# Refining a minibinder against Brenneria Fumarase D

Target, Fumarase D from Brenneria (possibly a single domain of it): MNIHNLTWYPAQRSRVEAIIGLAVVRVCEQGRPVNARTLLDFMYVKLGEMKKKSDREGMLTAISILEKNQDAYAKE

Starting minibinder, 88 residues: SSEEELISRILQYLVKGGLMSPEIKKFVASAFIDPKSEKEYKRYVVEALKEAYRIHGPRLLEQIKKSGDKEFEKRFKEFAKTILAQPS

Modelled complex:
Amino acid sequence: MNIHNLTWYPAQRSRVEAIIGLAVVRVCEQGRPVNARTLLDFMYVKLGEMKKKSDREGMLTAISILEKNQDAYAKE
Amino acid sequence: SSEEELISRILQYLVKGGLMSPEIKKFVASAFIDPKSEKEYKRYVVEALKEAYRIHGPRLLEQIKKSGDKEFEKRFKEFAKTILAQPS
């Protein structure tokens, strides 16, 4: 199973939604615009602070989704 | 873009006012999980803003008025009028 397909599973989707939702809140608190780049910047910093493997795996999944979709946005 | 900046500032006001509910966060996050186009992202944000306005509209507008940014208040009122006139 490809980790990029994990958004099909309800629990994994909900986890990614929570991670991105938190990133949106934090970016807004910093007074920064909300877009894929600013969200990724925050998420990479947060990833570097995480110790638990399961937390890191969730963050990496969310990062992978954003990076993949960032390319799609750039073509529009 | 100008519209991306407008949406970002609206989201910032929602957060500052404690109006960023779990439902609004989910709508915004979904735009980054299910990207089809920039237009689809705006649609998710519009739905989030409709819900926030339905519940918290007067408070959101008061926060924007408190900021003293008259130009943004005009832009927000125009944006809100447009999105709230659309059926969902």
């Amino acid at each position: 199973m490809n980790i990029h397909n994990l958004t099909w599973y309800p629990a994994q989707r909900s986890r990614v939604e929570a991670i991105i939702g938190l990133a949106v809140v934090r970016v807004c608190e910093q007074g920064r615009p909300v877009n894929a780049r600013t969200l990724l910047d925050f998420m990479y910093v947060k990833l570097g602070e995480m110790k638990k493997k399961s937390d890191r795996e969730g963050m990496l999944t969310a990062i992978s989704i954003l990076e993949k979709n960032q390319d799609a946005y750039a073509k529009e | 873009s100008s519209e991306e900046e407008l949406i970002s500032r609206i989201l910032q006001y929602l957060v500052k006012g404690g109006l960023m509910s779990p439902e609004i966060k989910k709508f915004v996050a979904s735009a980054f999980i299910d990207p089809k186009s920039e237009k689809e992202y705006k649609r998710y944000v519009v739905e989030a803003l409709k819900e926030a306005y339905r519940i918290h509209g007067p408070r959101l507008l008061e926060q924007i008025k408190k900021s003293g940014d008259k130009e943004f208040e005009k832009r927000f009122k125009e944006f809100a009028k447009t999105i709230l006139a659309q059926p969902s």

The site spans several target helices and a connecting loop. Target residues I20, V24, V25, C28, V34, L39 and L66 offer nonpolar surface, while R13 and E17 supply charge. The target loop from G31 to N35 offers hydrogen-bonding groups, as do N69 and Y73.

Binder helix 1 meets that loop and the helix before it through E4, S8, L11, Q12 and V15. Binder helix 2, from K25 to D34, covers the rest of the site.

All structures and binding outcomes described here come from computation, not from measurement. Each variant is built on and compared with the parent, the best design up to that point, and every replacement is in the binder.

## 1. V28I

V28I is predicted to be very helpful. This helix 2 position rests against target V24 both before and after the replacement. Isoleucine keeps valine's branched shape and adds a carbon, so it may fill the space beside V24 more snugly. It also suits a helix somewhat better. The variant becomes the parent.

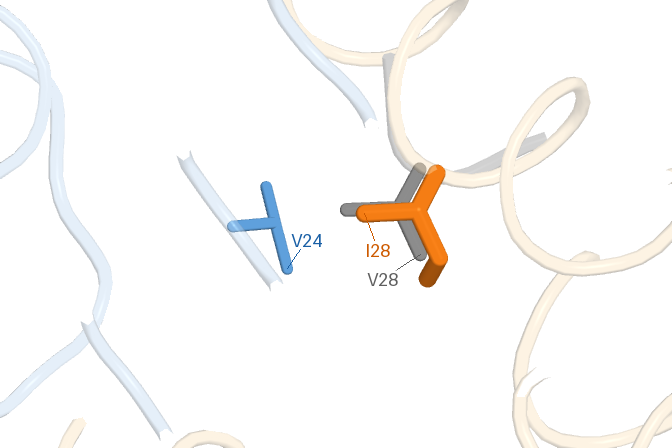
V28I beside target V24, with the old side chain in gray, the new one in orange and the target in blue. The close-ups each come from a single predicted structure, whose polar contacts are dashed; the discussion ignores those that don't recur across predictions.

## 2. I28F and D34L

Together, I28F and D34L are predicted to be harmful. Unlike isoleucine, F28 makes no lasting contact with target V24, perhaps because its ring is too bulky. L34 still lies against target R13 but cannot form aspartate's salt bridge. Among other shifts, binder S30 moves its hydrogen bond from target R13 to E17. Either replacement could be responsible, and neither is kept.

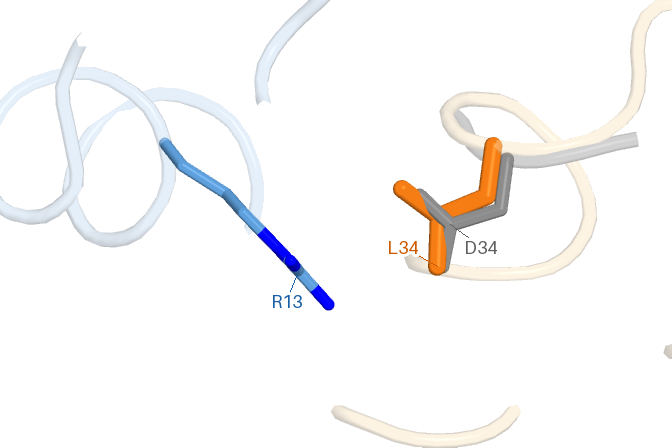
D34L with target R13.

## 3. E4Y

The prediction for E4Y is that it is harmful. In the parent, this helix 1 glutamate hydrogen-bonds to target N35, whereas tyrosine finds no consistent partner. A flexible carboxylate probably meets the asparagine amide more easily than a rigid ring can. E4 stays.

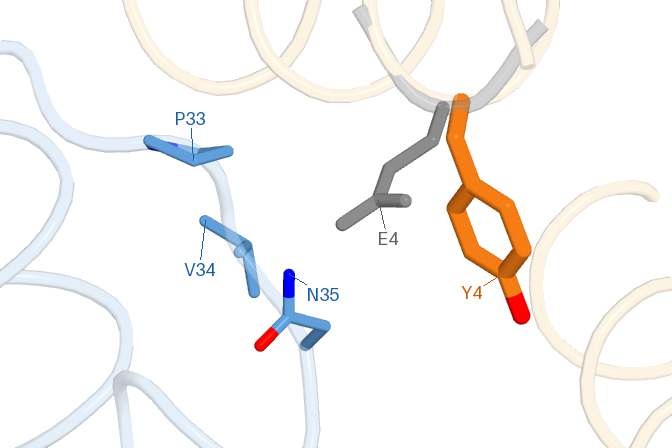
E4Y with target P33, V34 and N35.

## 4. S37E

S37E is predicted to be very harmful. The serine, in the loop after helix 2, only grazes target Y73 and E76, and glutamate makes no stable contact. Binder I33 gains contact with target R13, and binder P35 with target N69. These changes do not explain the loss, though repulsion from target E76 or a disturbed binder loop might. The parent is unchanged.

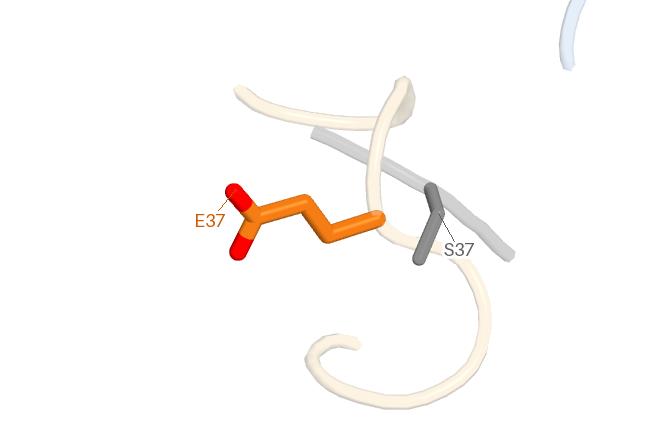
S37E, with the old binder laid onto the new pose and no target residue near enough to draw.

## 5. Q12N

Shortening a helix 1 side chain with Q12N is predicted to be strongly harmful. Glutamine lies against target C28 and G31 and hydrogen-bonds to the backbone of target R32. Asparagine keeps only a faint contact with C28. Both carry an amide, so the likely issue is reach: one methylene less leaves it short of the loop. Q12 is retained.

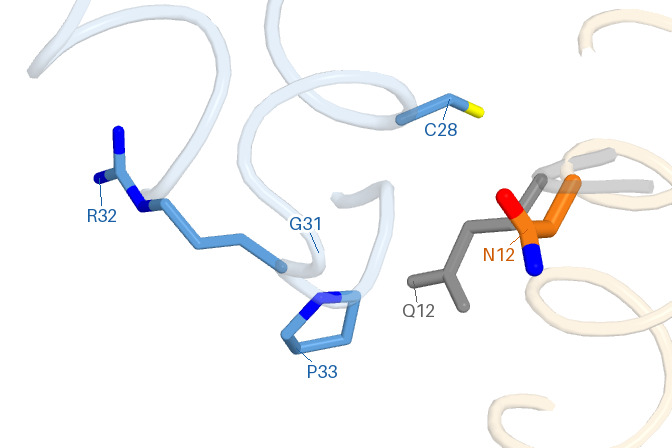
Q12N with target C28, G31, R32 and P33.

## 6. V15M

V15M, in helix 1, is predicted to be highly harmful. Methionine keeps valine's contacts with target V25 and C28 and extends to E29, but binder I33 loses its backbone hydrogen bond to target N69. The longer side chain may nudge the whole binder, so that a local gain costs an interaction elsewhere. The variant is dropped.

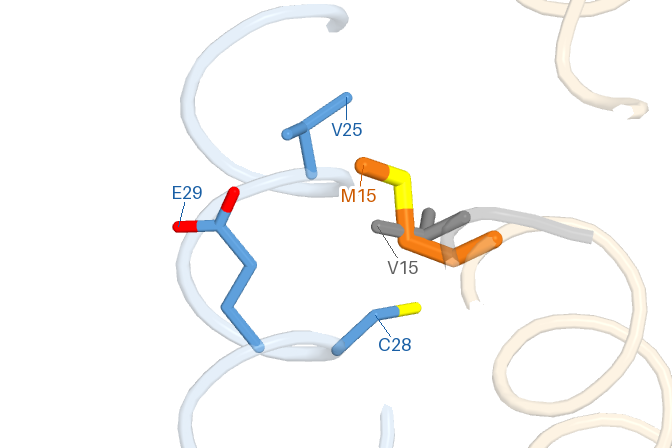
V15M with target V25, C28 and E29.

## 7. A29I and I33Q

Combining A29I with I33Q is predicted to be very harmful. In the parent, both helix 2 residues sit against target E17 and I20. Binder I33 also touches target V16 and bonds through its backbone to N69.

The variant cannot be placed reliably on the target, so its contacts are unknown. Crowding at position 29 and lost nonpolar surface at position 33 are both plausible causes. Neither replacement goes forward.

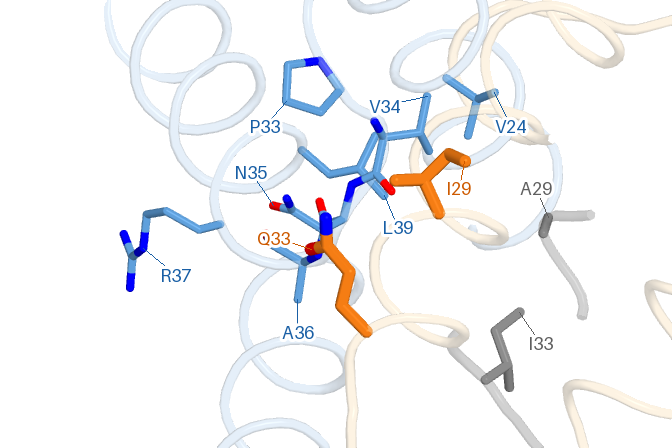
A29I and I33Q, with the variant laid onto the earlier design's pose and target residues including V24, V34, N35 and L39.

## 8. A31I

A31I comes out as very harmful in the prediction. Both alanine and isoleucine merely brush target Y73 from helix 2. Elsewhere, binder S30 loses its hydrogen bond to target R13 and binder Y41 loses contact with target Y73, while binder I33 picks up target W8. The added bulk may shift how the binder's helices sit. The parent keeps A31.

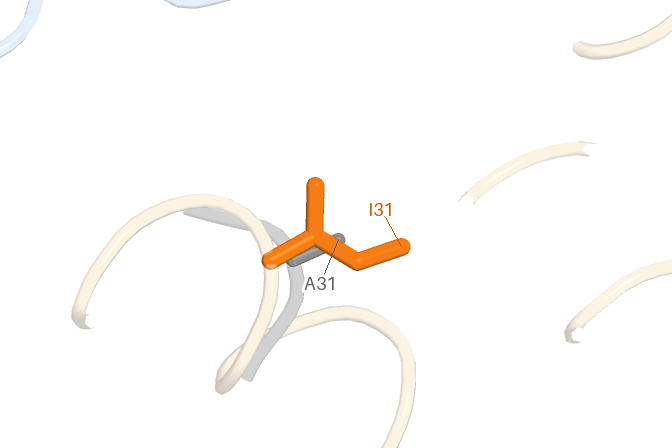
A31I, with no target residue close enough to be shown.

## 9. S8L and P35R

The pair S8L and P35R is predicted to be strongly harmful. In helix 1, S8 touches target P33 and hydrogen-bonds to the backbone of V34. Leucine contacts target R32 and P33 but has no hydroxyl for that bond. The hydrogen bonds from binder E4 and Q12 to the same loop also disappear.

In the binder's loop, R35 leans on target Y73, where proline made a backbone hydrogen bond. Lost polar pairing is a likely cause, although the two replacements cannot be judged separately. Both are discarded.

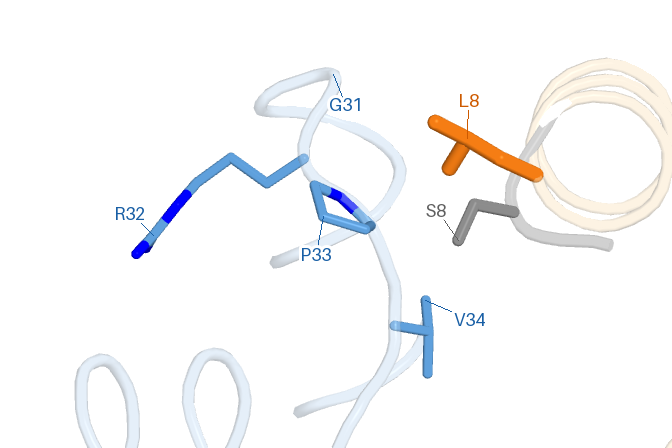
S8L with target G31, R32, P33 and V34.

## 10. V15P and F32V

V15P with F32V is predicted to be very harmful, and no dependable bound structure emerges. In the parent, V15 covers target V25 and C28, while F32 reaches from helix 2 to target I20, V34, N35, L39 and L66. Proline could distort helix 1, and valine could leave much of the ring's space empty. The parent stands.

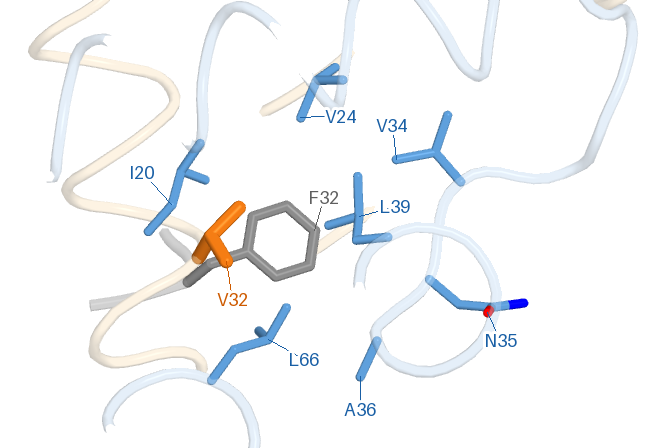
F32V with target I20, V24, V34, N35, A36, L39 and L66.

## 11. F32I

On its own, F32I is predicted to be highly harmful. Isoleucine still touches target I20 and L39 and keeps the backbone hydrogen bond to N69, but it no longer reaches target V34, N35 or L66. This suggests that being nonpolar is not enough here, and that the pocket needs the length and breadth of the ring. F32 remains.

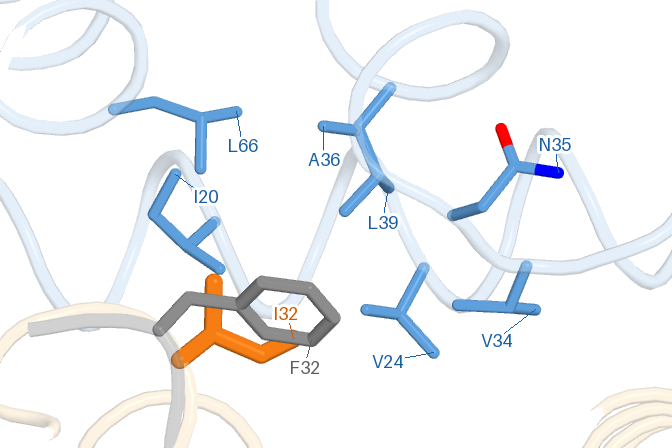
F32I among target residues including I20, V34, N35, L39 and L66.

## 12. P35A and Y41L

Made together, P35A and Y41L are predicted to be helpful. Loop residue A35 preserves proline's backbone hydrogen bond to target Y73. In helix 3, L41 has much less contact with Y73 than tyrosine did, and binder E38 now settles against that ring. Binder S30 gains a hydrogen bond to target E17, while binder F32 loses contact with target I20.

A more flexible loop and a smaller neighbor may let the binder fit better around Y73, but neither replacement can be credited alone. This variant, which also carries V28I, becomes the parent.

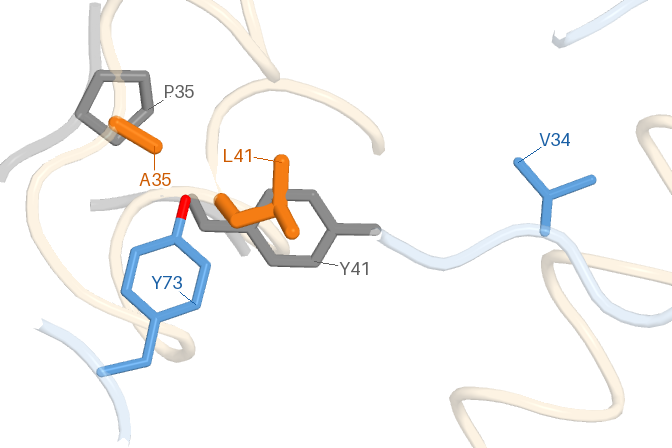
P35A and Y41L with target V34 and Y73.

## 13. L11D and F32L

L11D plus F32L is predicted to be very harmful. In the parent, binder L11 and F32 both touch target V34, and F32 also meets N35, L39 and L66. The variant's placement is too uncertain to assign contacts. A charge on nonpolar surface or the loss of the ring could each contribute. Neither replacement is adopted.

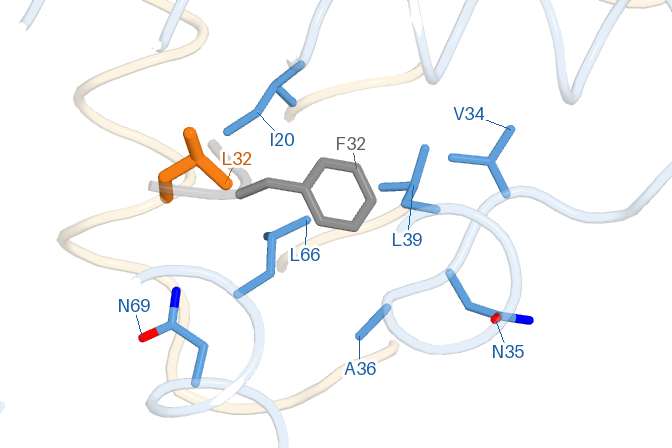
F32L with target I20, V34, N35, A36, L39, L66 and N69.

## 14. L11D

L11D alone is predicted to be strongly harmful. This helix 1 position trades its contact with target V34 for one with C28, and binder Q12 loses touch with target G31. Aspartate probably gives up water without finding a compensating partner. Since L11D suffices for a large loss, the previous variant says little about F32L. The parent keeps L11.

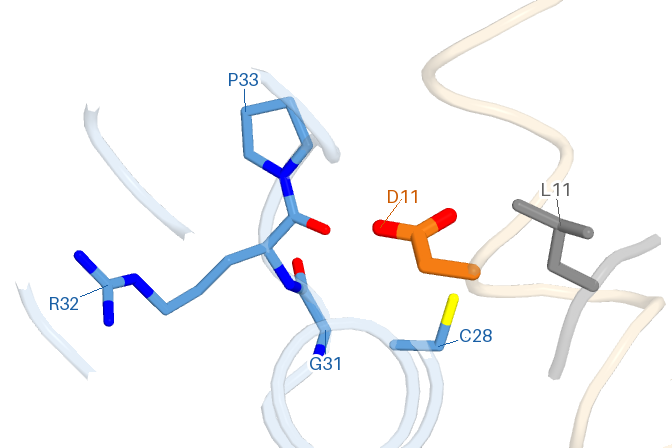
L11D with target C28, G31, R32 and P33, the old binder laid onto the new pose.

## 15. L11I and K25S

The combination of L11I and K25S is predicted to be harmless, leaving the design about level with the parent. I11 holds on to target V34 and adds C28. In helix 2, S25 keeps lysine's contact with target G21 but not with V25.

Binder Q12 again loses target G31, so that change is unlikely to explain the harm from L11D. Nonpolar character seems to matter more at position 11, though the two replacements here could offset each other. The parent is retained.

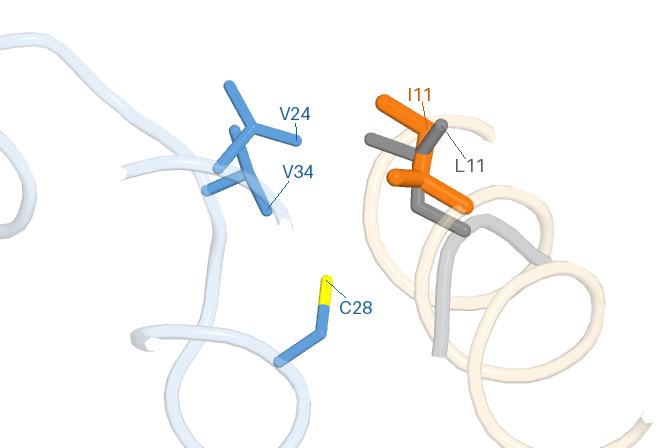
L11I with target V24, C28 and V34.

## 16. E4D and K25L

E4D with K25L is predicted to be harmless but brings no clear gain. The shorter D4 loses the hydrogen bond to target N35. L25 keeps target G21 and V25 and adds V24, while binder I28 loses its own contact with V24. Binder K16 and I33 gain contacts with target E29 and R13, respectively. Gains and losses may roughly cancel, and the parent stays.

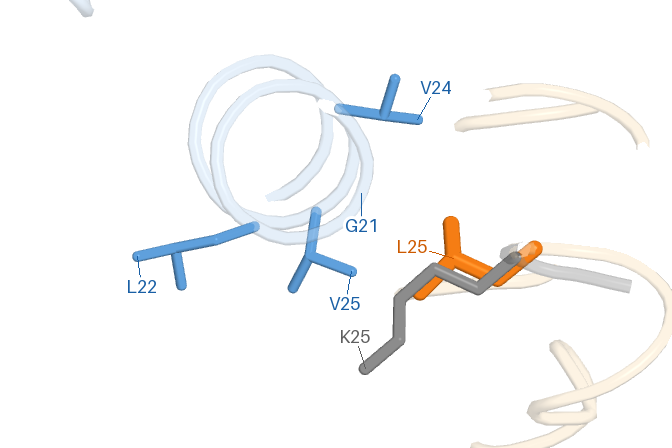
K25L with target G21, L22, V24 and V25.

## The final design and what the target favors

The best design is variant 12, carrying V28I, P35A and Y41L. It is predicted to be far better than the starting binder, and its interface is modelled with confidence.

Final sequence: SSEEELISRILQYLVKGGLMSPEIKKFIASAFIDAKSEKELKRYVVEALKEAYRIHGPRLLEQIKKSGDKEFEKRFKEFAKTILAQPS

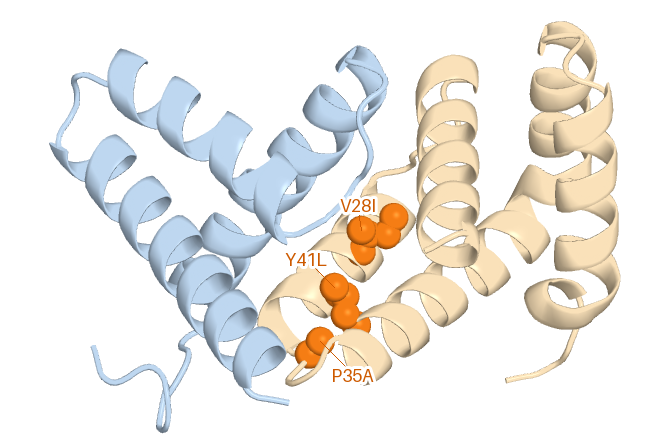
The final complex, with the target in pale blue, the binder in pale orange and side chains that differ from the start as orange spheres.

The predictions favor closely fitted nonpolar side chains at the center of the interface. These are phenylalanine at binder position 32 against target V34, L39 and L66, isoleucine at 28 against target V24, and a compact valine at 15. Position 11 appears to accept leucine or isoleucine. Binder A29 and I33, changed only as a pair, are best left covering target E17 and I20.

Around this center, the predictions favor polar groups that reach their partners. Binder Q12 and S8 bond to the target loop's backbone, S30 to target R13 and E17, and D34 pairs with R13. The binder's backbone at 32, 33 and 35 engages target N69 and Y73, and alanine at 35 together with leucine at 41 is preferred near Y73. Binder position 25 looks tolerant, and position 4 accepts aspartate, although both observations come from paired replacements.

The modelled outcomes argue against aspartate at binder position 11, glutamate at 37, a shorter amide at 12, and a smaller branched side chain at 32. They also disfavor the bulkier residues tried at 4, 15 and 31, even where a new contact appears.